The starting design is a 122-residue nanobody (VHH) directed at a bacterial DUF5615 domain-containing protein.

Target sequence: MKLLLDEMWPPDMAGQLRHRGHDVEAVAERPELRGQPDPVVFDIAQTEGRAVVTENVIDYRPLAAVAISRGGSHCGLILTSNRRFPRHDPRTAGRLVTALHELLSRGLDLRDREYWVS

Starting nanobody: QVQLQESGGGLVQPGGSLRLSCAASGFSVSDYSLSWVRQAPGEGREWVSFISLRRGIIFYARSVKGRFTIARDNVKNTLYLLMDSLKSDDTAVYYCARLDIDSGGVSSHWHWGQGTQVTVSS

Backbone model:
Amino acid sequence: MKLLLDEMWPPDMAGQLRHRGHDVEAVAERPELRGQPDPVVFDIAQTEGRAVVTENVIDYRPLAAVAISRGGSHCGLILTSNRRFPRHDPRTAGRLVTALHELLSRGLDLRDREYWVS
Amino acid sequence: QVQLQESGGGLVQPGGSLRLSCAASGFSVSDYSLSWVRQAPGEGREWVSFISLRRGIIFYARSVKGRFTIARDNVKNTLYLLMDSLKSDDTAVYYCARLDIDSGGVSSHWHWGQGTQVTVSS
């Protein structure tokens, strides 16, 4: 399973997950994705076969719903909450890297699904 | 060879309408996700509208929602932007863009047209 970390996540998180053998990229690493609207970022992620990792449920859940409602599919939404992964805490990036590594190591299929990182 | 050629820009009064065309060659508009992007003088690029290939996603910037319509014409192999109720703030160069995926499937890029000028002035 391939991931795209949305713009809110530090680009070095993607590098750490790649070091552990996973195919992960971040919007923050890709100039062609930075500053683009969420619908465009989402479509690019699906075209590349990447599940999106985001805290922004309000913007991404409707995009996933539209993709399914037209007989299509999406590669998955991996959702975080500020309650469990507070962005002001300097330890959050490392905790999320560990959680995503464990998720990716299980080999789950998130096609057409949401997964909340705990 | 992949080419995108925009046309239909010009000078129009506030409240007026224009239809921009993006004629595609070397590929079919029905096979790609496509965008209209504008750039006003001294400003960054703003994604105006987007239409996805197969996911049913159509996007409009908040500043143009309800006034602009993106459409594909597969027979003429052309992407359109129908612009109604134009305002001075819509003055910009408008670019058509095609989403390209790297042959390895690792990343994607935009293939840009040359742009067409839209000027809304009283």

All structures and binding changes described here are computational predictions, not experimental observations. Numbering is sequential along each chain rather than by an antibody scheme.

The nanobody sits across a helical stretch of the target and its neighbouring loops. Ser33 in CDR1 and Arg55 in CDR2 make polar contacts with target Asp43, while Trp47, Phe50 and Phe59 cover a largely nonpolar patch around target Pro37, Pro39 and Val40. CDR3 runs past target Ile44 and Thr47 to Glu48 and Arg50. This design is the first baseline, and each mutant is built on and compared with the baseline current at the time.

## Mutant 1

Gly56Asp + Ile101Arg is predicted to impair binding severely. Gly56 in CDR2 only grazes target Val66 and Arg70, and Ile101 in CDR3 rests against target Thr47. Both positions become larger and charged, but the mutant cannot be placed reliably on the target, and neither substitution can be singled out.

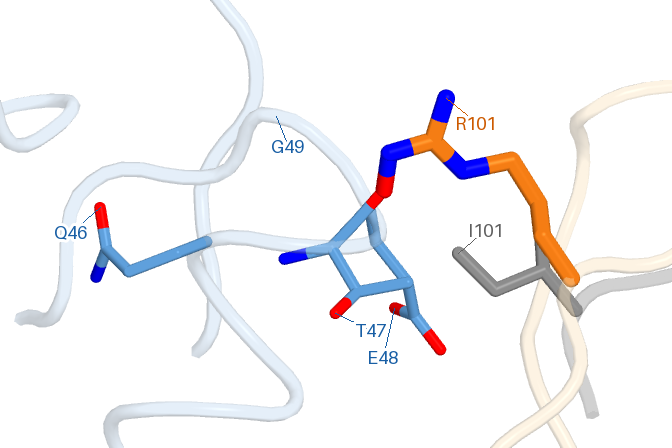
Ile101Arg near target Gln46, Thr47 and Glu48, with the old side chain gray, the new one orange and target residues blue. In every panel, a dashed line is a polar contact in that particular model; the text follows the consensus of the predictions, so the two can differ.

## Mutant 2

Predicted binding is much weaker with Arg55Ser + Phe59Glu + Ser108Asp. The substitutions remove the arginine that forms a salt bridge with target Asp43, put a charge beside target Pro37 and Pro39, and replace a hydrogen-bond partner of target Glu48 with an acid. Any of these could explain why no dependable binding mode emerges.

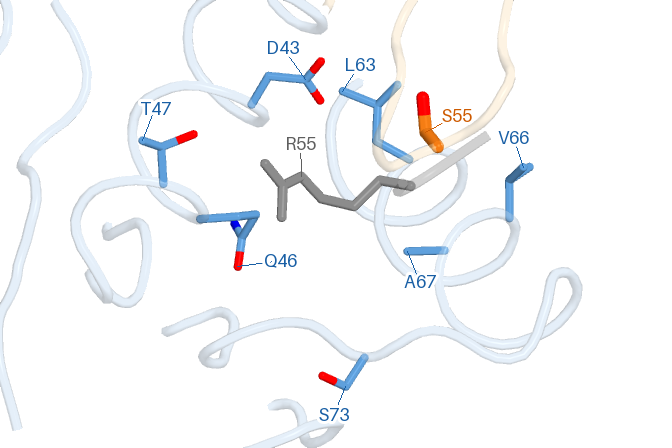
Arg55Ser near target Asp43, Gln46 and Thr47.

## Mutant 3

Gly56Ala + Gly105Asn + Ser107Phe is expected to hurt binding. All three original residues are peripheral, with Gly105 and Ser107 in CDR3 just brushing target Glu48. Such light contacts do not explain the result, and the mutant's placement is uncertain; lost glycine flexibility or added bulk may contribute.

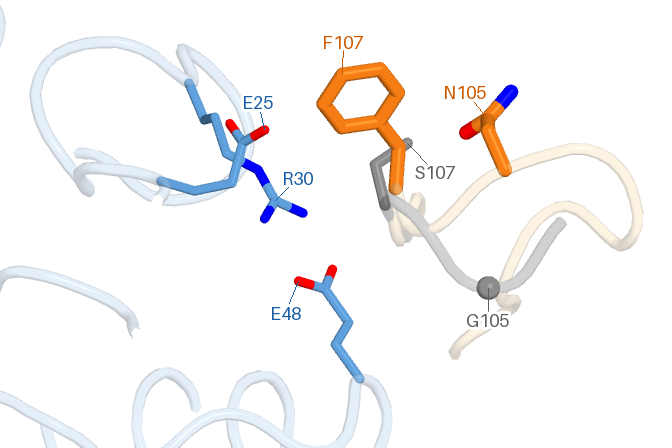
Ser107Phe and Gly105Asn with target Glu25, Arg30 and Glu48.

## Mutant 4

Phe59Val alone is expected to reduce affinity sharply. In the baseline, this CDR2 ring lies against target Pro37 and Pro39, and proline rings pair well with aromatic faces. The mutant has no well-defined complex, but valine is probably too short to cover the same surface.

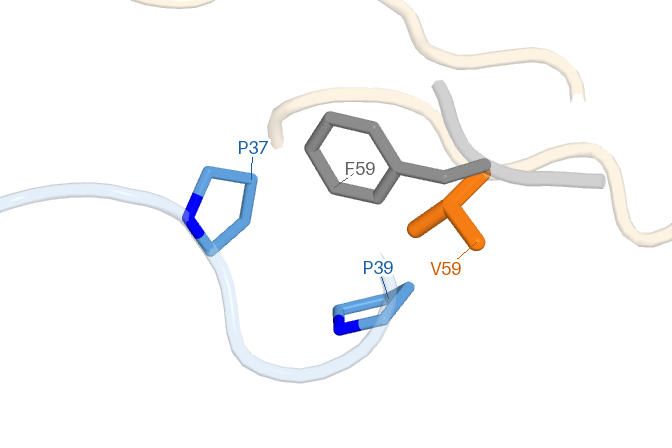
Phe59Val beside target Pro37 and Pro39.

## Mutant 5

Arg55Phe + Val106Ser is predicted to improve binding and becomes the baseline. Binder position 55 trades its salt bridge to target Asp43 and hydrogen bond to Thr47 for packing against target Phe42 and Ala67 and a backbone hydrogen bond to Arg70. Nearby Ile57 loses its own contact with target Phe42. In CDR3, Ser106 keeps the backbone hydrogen bond to target Arg50. The new nonpolar packing may supply the gain, although neither substitution is tested alone.

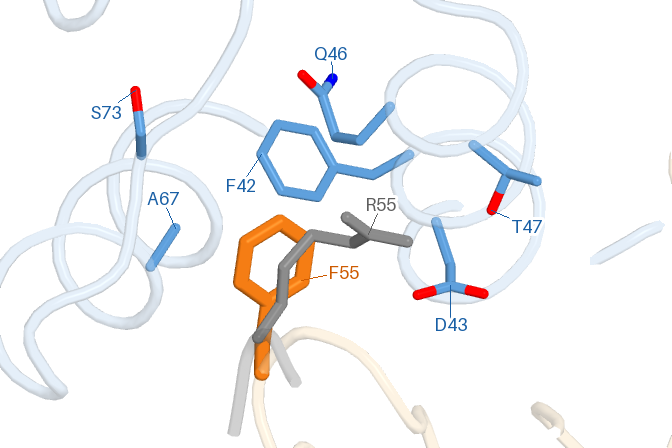
Arg55Phe among target Phe42, Asp43, Gln46 and Ala67.

## Mutant 6

With Ser33Asn, predicted binding is far weaker. Ser33 hydrogen-bonds to target Asp43. Asparagine can also donate a hydrogen bond, yet the mutant finds no reliable orientation, suggesting that the site needs the short reach of serine's hydroxyl.

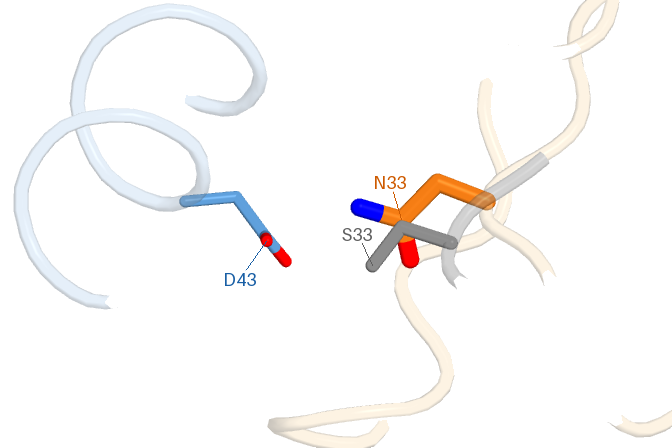
Ser33Asn beside target Asp43.

## Mutant 7

Ser108Leu is expected to hurt binding badly. Ser108 in CDR3 makes backbone hydrogen bonds with target Arg30 and Glu48, plus a side-chain bond to that glutamate. The mutant's contacts are unresolved, but leucine lacks the hydroxyl and may crowd this charged site.

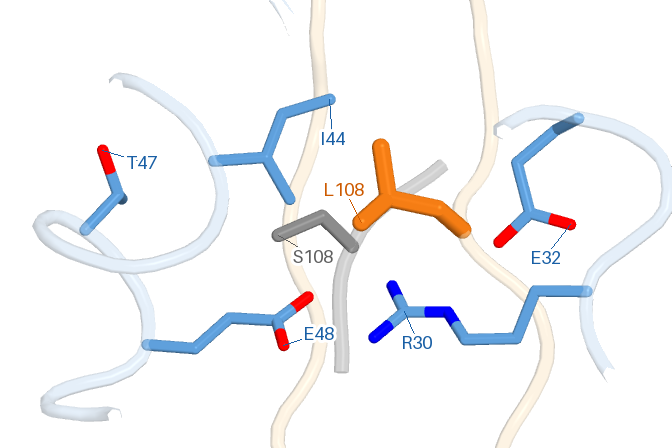
Ser108Leu near target Arg30 and Glu48.

## Mutant 8

Ser52Arg + Ile57Tyr + Ile101Tyr is predicted to impair binding greatly. In the baseline, Ser52 in CDR2 hydrogen-bonds to target Asp43, Ile57 meets target Val66, and Ile101 meets target Thr47. Every replacement is larger, so crowding is plausible, though there is no trustworthy model of the complex to confirm it.

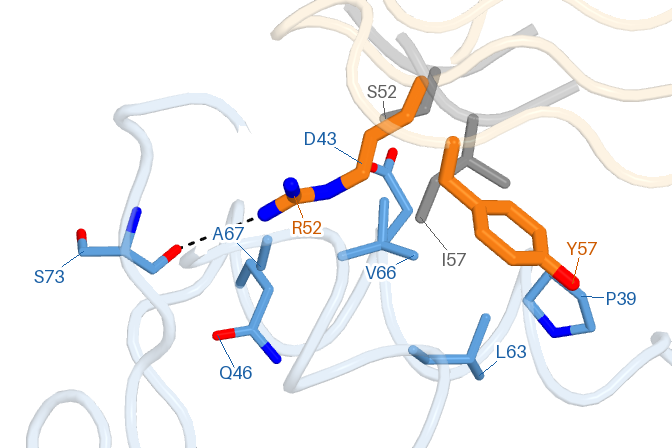
Ile57Tyr and Ser52Arg with target Asp43, Leu63 and Val66.

## Mutant 9

Phe50Tyr is expected to reduce affinity substantially. The CDR2 ring stays against target Val40 and Asp43 and gains a hydrogen bond to the latter, but Trp110 in CDR3 loses its hydrogen bond to target Gln36 and its contact with Val40. The extra bond apparently fails to offset the disturbance elsewhere.

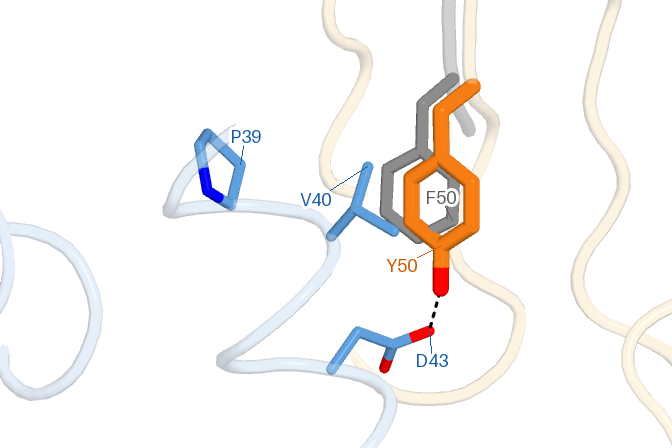
Phe50Tyr beside target Pro39, Val40 and Asp43.

## Mutant 10

Predicted binding is weaker for Ser28Thr + Phe50Tyr + Trp110Phe. Binder position 28 in CDR1 makes no lasting contact either way, and Tyr50 again hydrogen-bonds to target Asp43. Phe110, lacking tryptophan's ring NH, meets target Ile44 instead of Gln36 and Val40. The loss is smaller than with Phe50Tyr alone, so one or both accompanying substitutions may partly compensate.

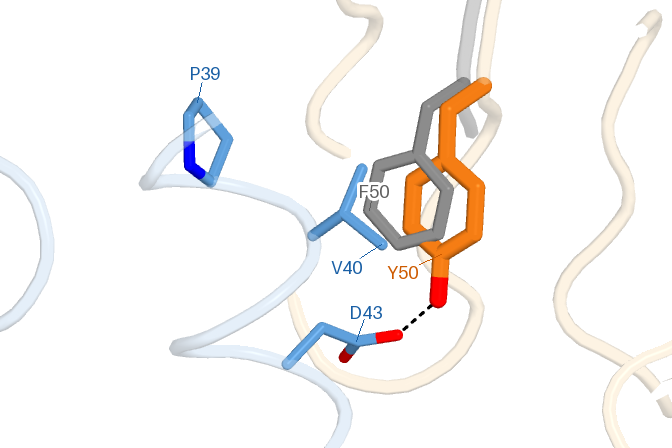
Phe50Tyr in this mutant, with target Pro39, Val40 and Asp43.

## Mutant 11

Phe50Tyr + Phe59Tyr + Ile101Asp is expected to hurt binding severely. Hydroxyls are added to the rings facing target Pro37, Pro39 and Val40, and a charge replaces the nonpolar contact with target Thr47. No clear bound arrangement results. Because Phe50Tyr is already costly alone, this says little about the other two.

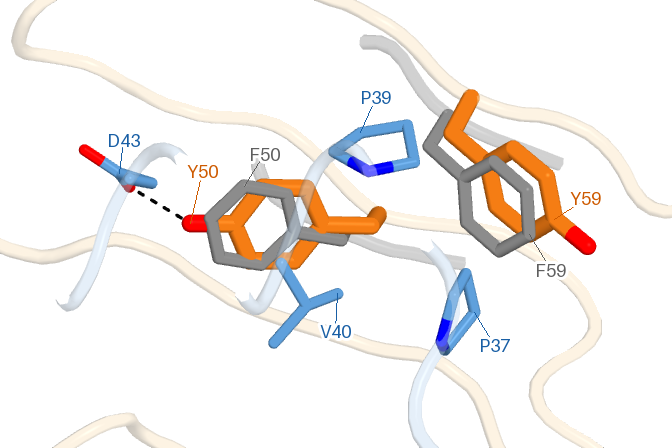
Phe50Tyr and Phe59Tyr with target Pro37, Pro39, Val40 and Asp43.

## Mutant 12

Ser107Arg is expected to enhance affinity and joins the baseline. Where serine scarcely reaches the target, arginine lies along target Glu25 and Arg30 and forms a salt bridge with the glutamate. These gains appear to outweigh the nearby positive charge of target Arg30.

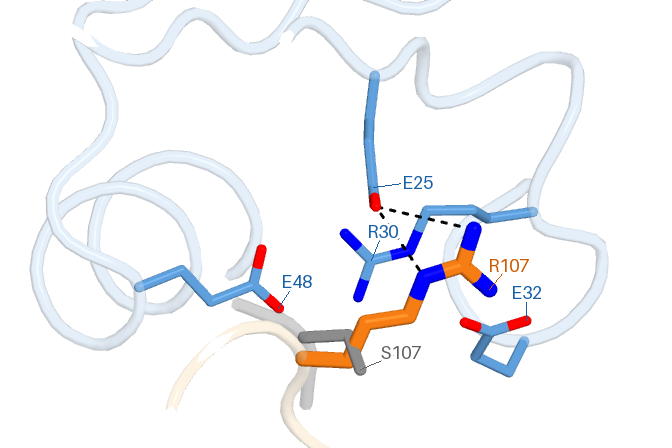
Ser107Arg near target Glu25, Arg30 and Glu48.

## Mutant 13

Predicted binding is stronger with Leu53Lys + Phe55Arg + Ile57Leu, and all three CDR2 substitutions are carried forward. Lys53 has no persistent contact, Arg55 gives up the phenylalanine's packing and sits near the like-charged target Arg70, and Leu57 keeps target Val66 but not Leu63. Gly56 also loses a backbone hydrogen bond to target Arg70.

The benefit may therefore be indirect: binder Arg54 gains a salt bridge to target Asp43, and Leu99 gains contact with target Thr47. Which substitution drives this is unknown.

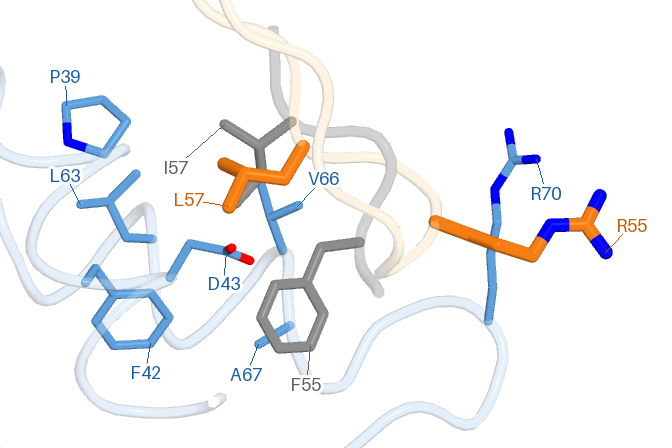
Phe55Arg and Ile57Leu with target Phe42, Leu63, Val66 and Arg70.

## Mutant 14

Arg54Gly + Leu99Ile + Gly105Tyr is predicted to impair binding heavily. Glycine removes the side chain that engages target Asp43, Gln46 and Thr47. Isoleucine changes the shape facing target Ile44, and tyrosine replaces a glycine whose backbone bonds to target Lys2. The lost salt bridge is a plausible cause, but the mutant's position is uncertain and the effects are inseparable.

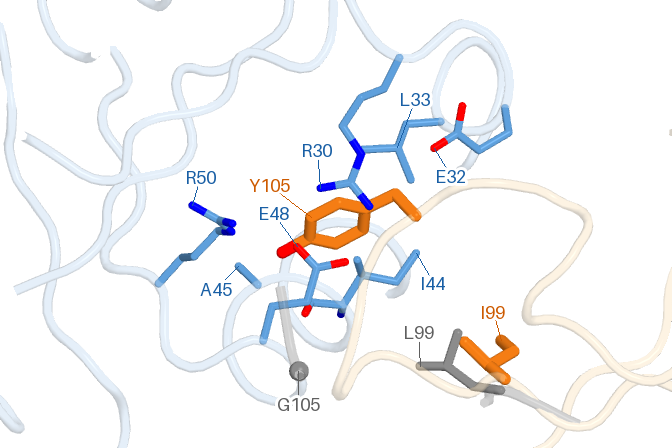
Gly105Tyr and Leu99Ile laid onto the baseline pose, with target Ile44, Glu48 and Arg50.

## Mutant 15

Leu99His is expected to reduce affinity greatly. Leu99 in CDR3 nestles against target Ile44 and Thr47. The mutant yields no convincing complex, probably because a flat, polar ring fits this aliphatic contact poorly.

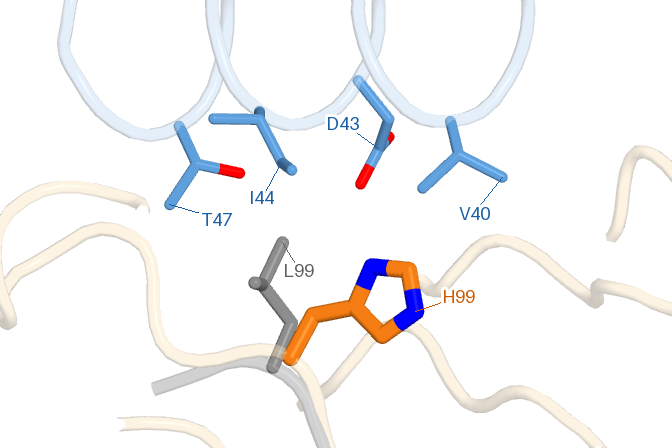
Leu99His laid onto the baseline pose, with target Val40, Asp43, Ile44 and Thr47.

## Mutant 16

For Ser33Glu + Ser52Asn + Phe59Trp, predicted binding is much weaker. Both serines that hydrogen-bond to target Asp43 are replaced, one by an acid likely to repel it, and the ring facing target Pro37 and Pro39 grows. The new contacts cannot be assigned, nor the loss traced to one substitution.

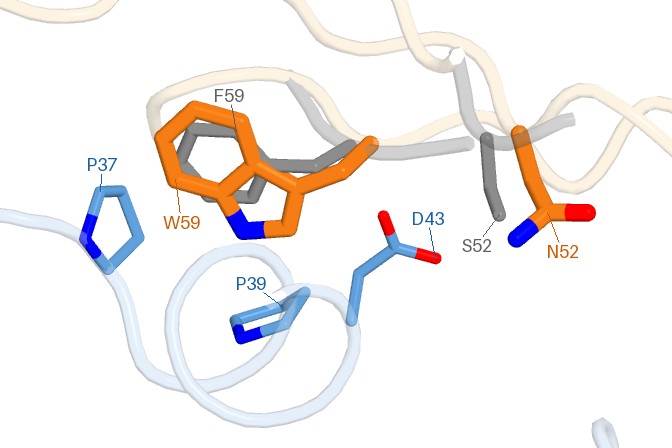
Phe59Trp and Ser52Asn laid onto the baseline pose, with target Pro37, Pro39 and Asp43.

## Final design and target preferences

Mutant 13 is the best design overall, with far stronger predicted binding than the start and a confidently modelled interface. It differs from the start by Leu53Lys + Ile57Leu + Val106Ser + Ser107Arg, position 55 having returned to arginine.

Final nanobody: QVQLQESGGGLVQPGGSLRLSCAASGFSVSDYSLSWVRQAPGEGREWVSFISKRRGLIFYARSVKGRFTIARDNVKNTLYLLMDSLKSDDTAVYYCARLDIDSGGSRSHWHWGQGTQVTVSS

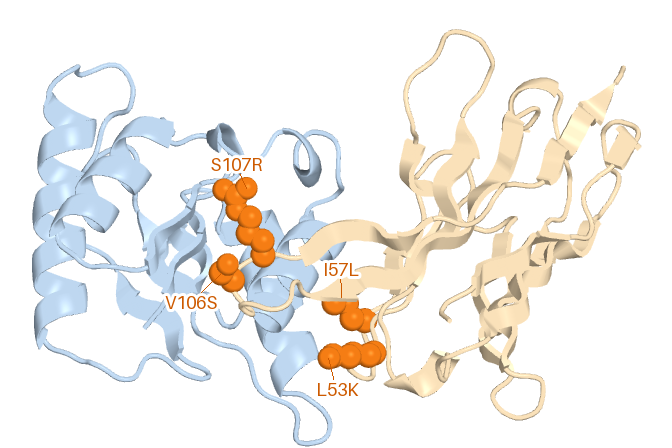
The final complex, with the target pale blue, the binder pale orange and side chains that differ from the start as orange spheres.

The predictions favor a binder that surrounds target Asp43 with small hydroxyl donors, Ser33 and Ser52, and a CDR2 arginine, here Arg54. They favor aromatic rings at binder positions 47, 50, 59 and 110 over the target surface from Gln36 to Val40, and aliphatic side chains at 99 and 101 against target Ile44 and Thr47. At the charged edge, they prefer a small Ser108 bonding to target Glu48 and a long, positive Arg107 reaching target Glu25.

They disfavor enlarging Ser33 or Ser108, shrinking Phe59, adding a hydroxyl to Phe50 and placing a polar ring at position 99. Acidic residues near target Asp43 or Glu48 also look unfavorable, although that evidence comes only from combined substitutions.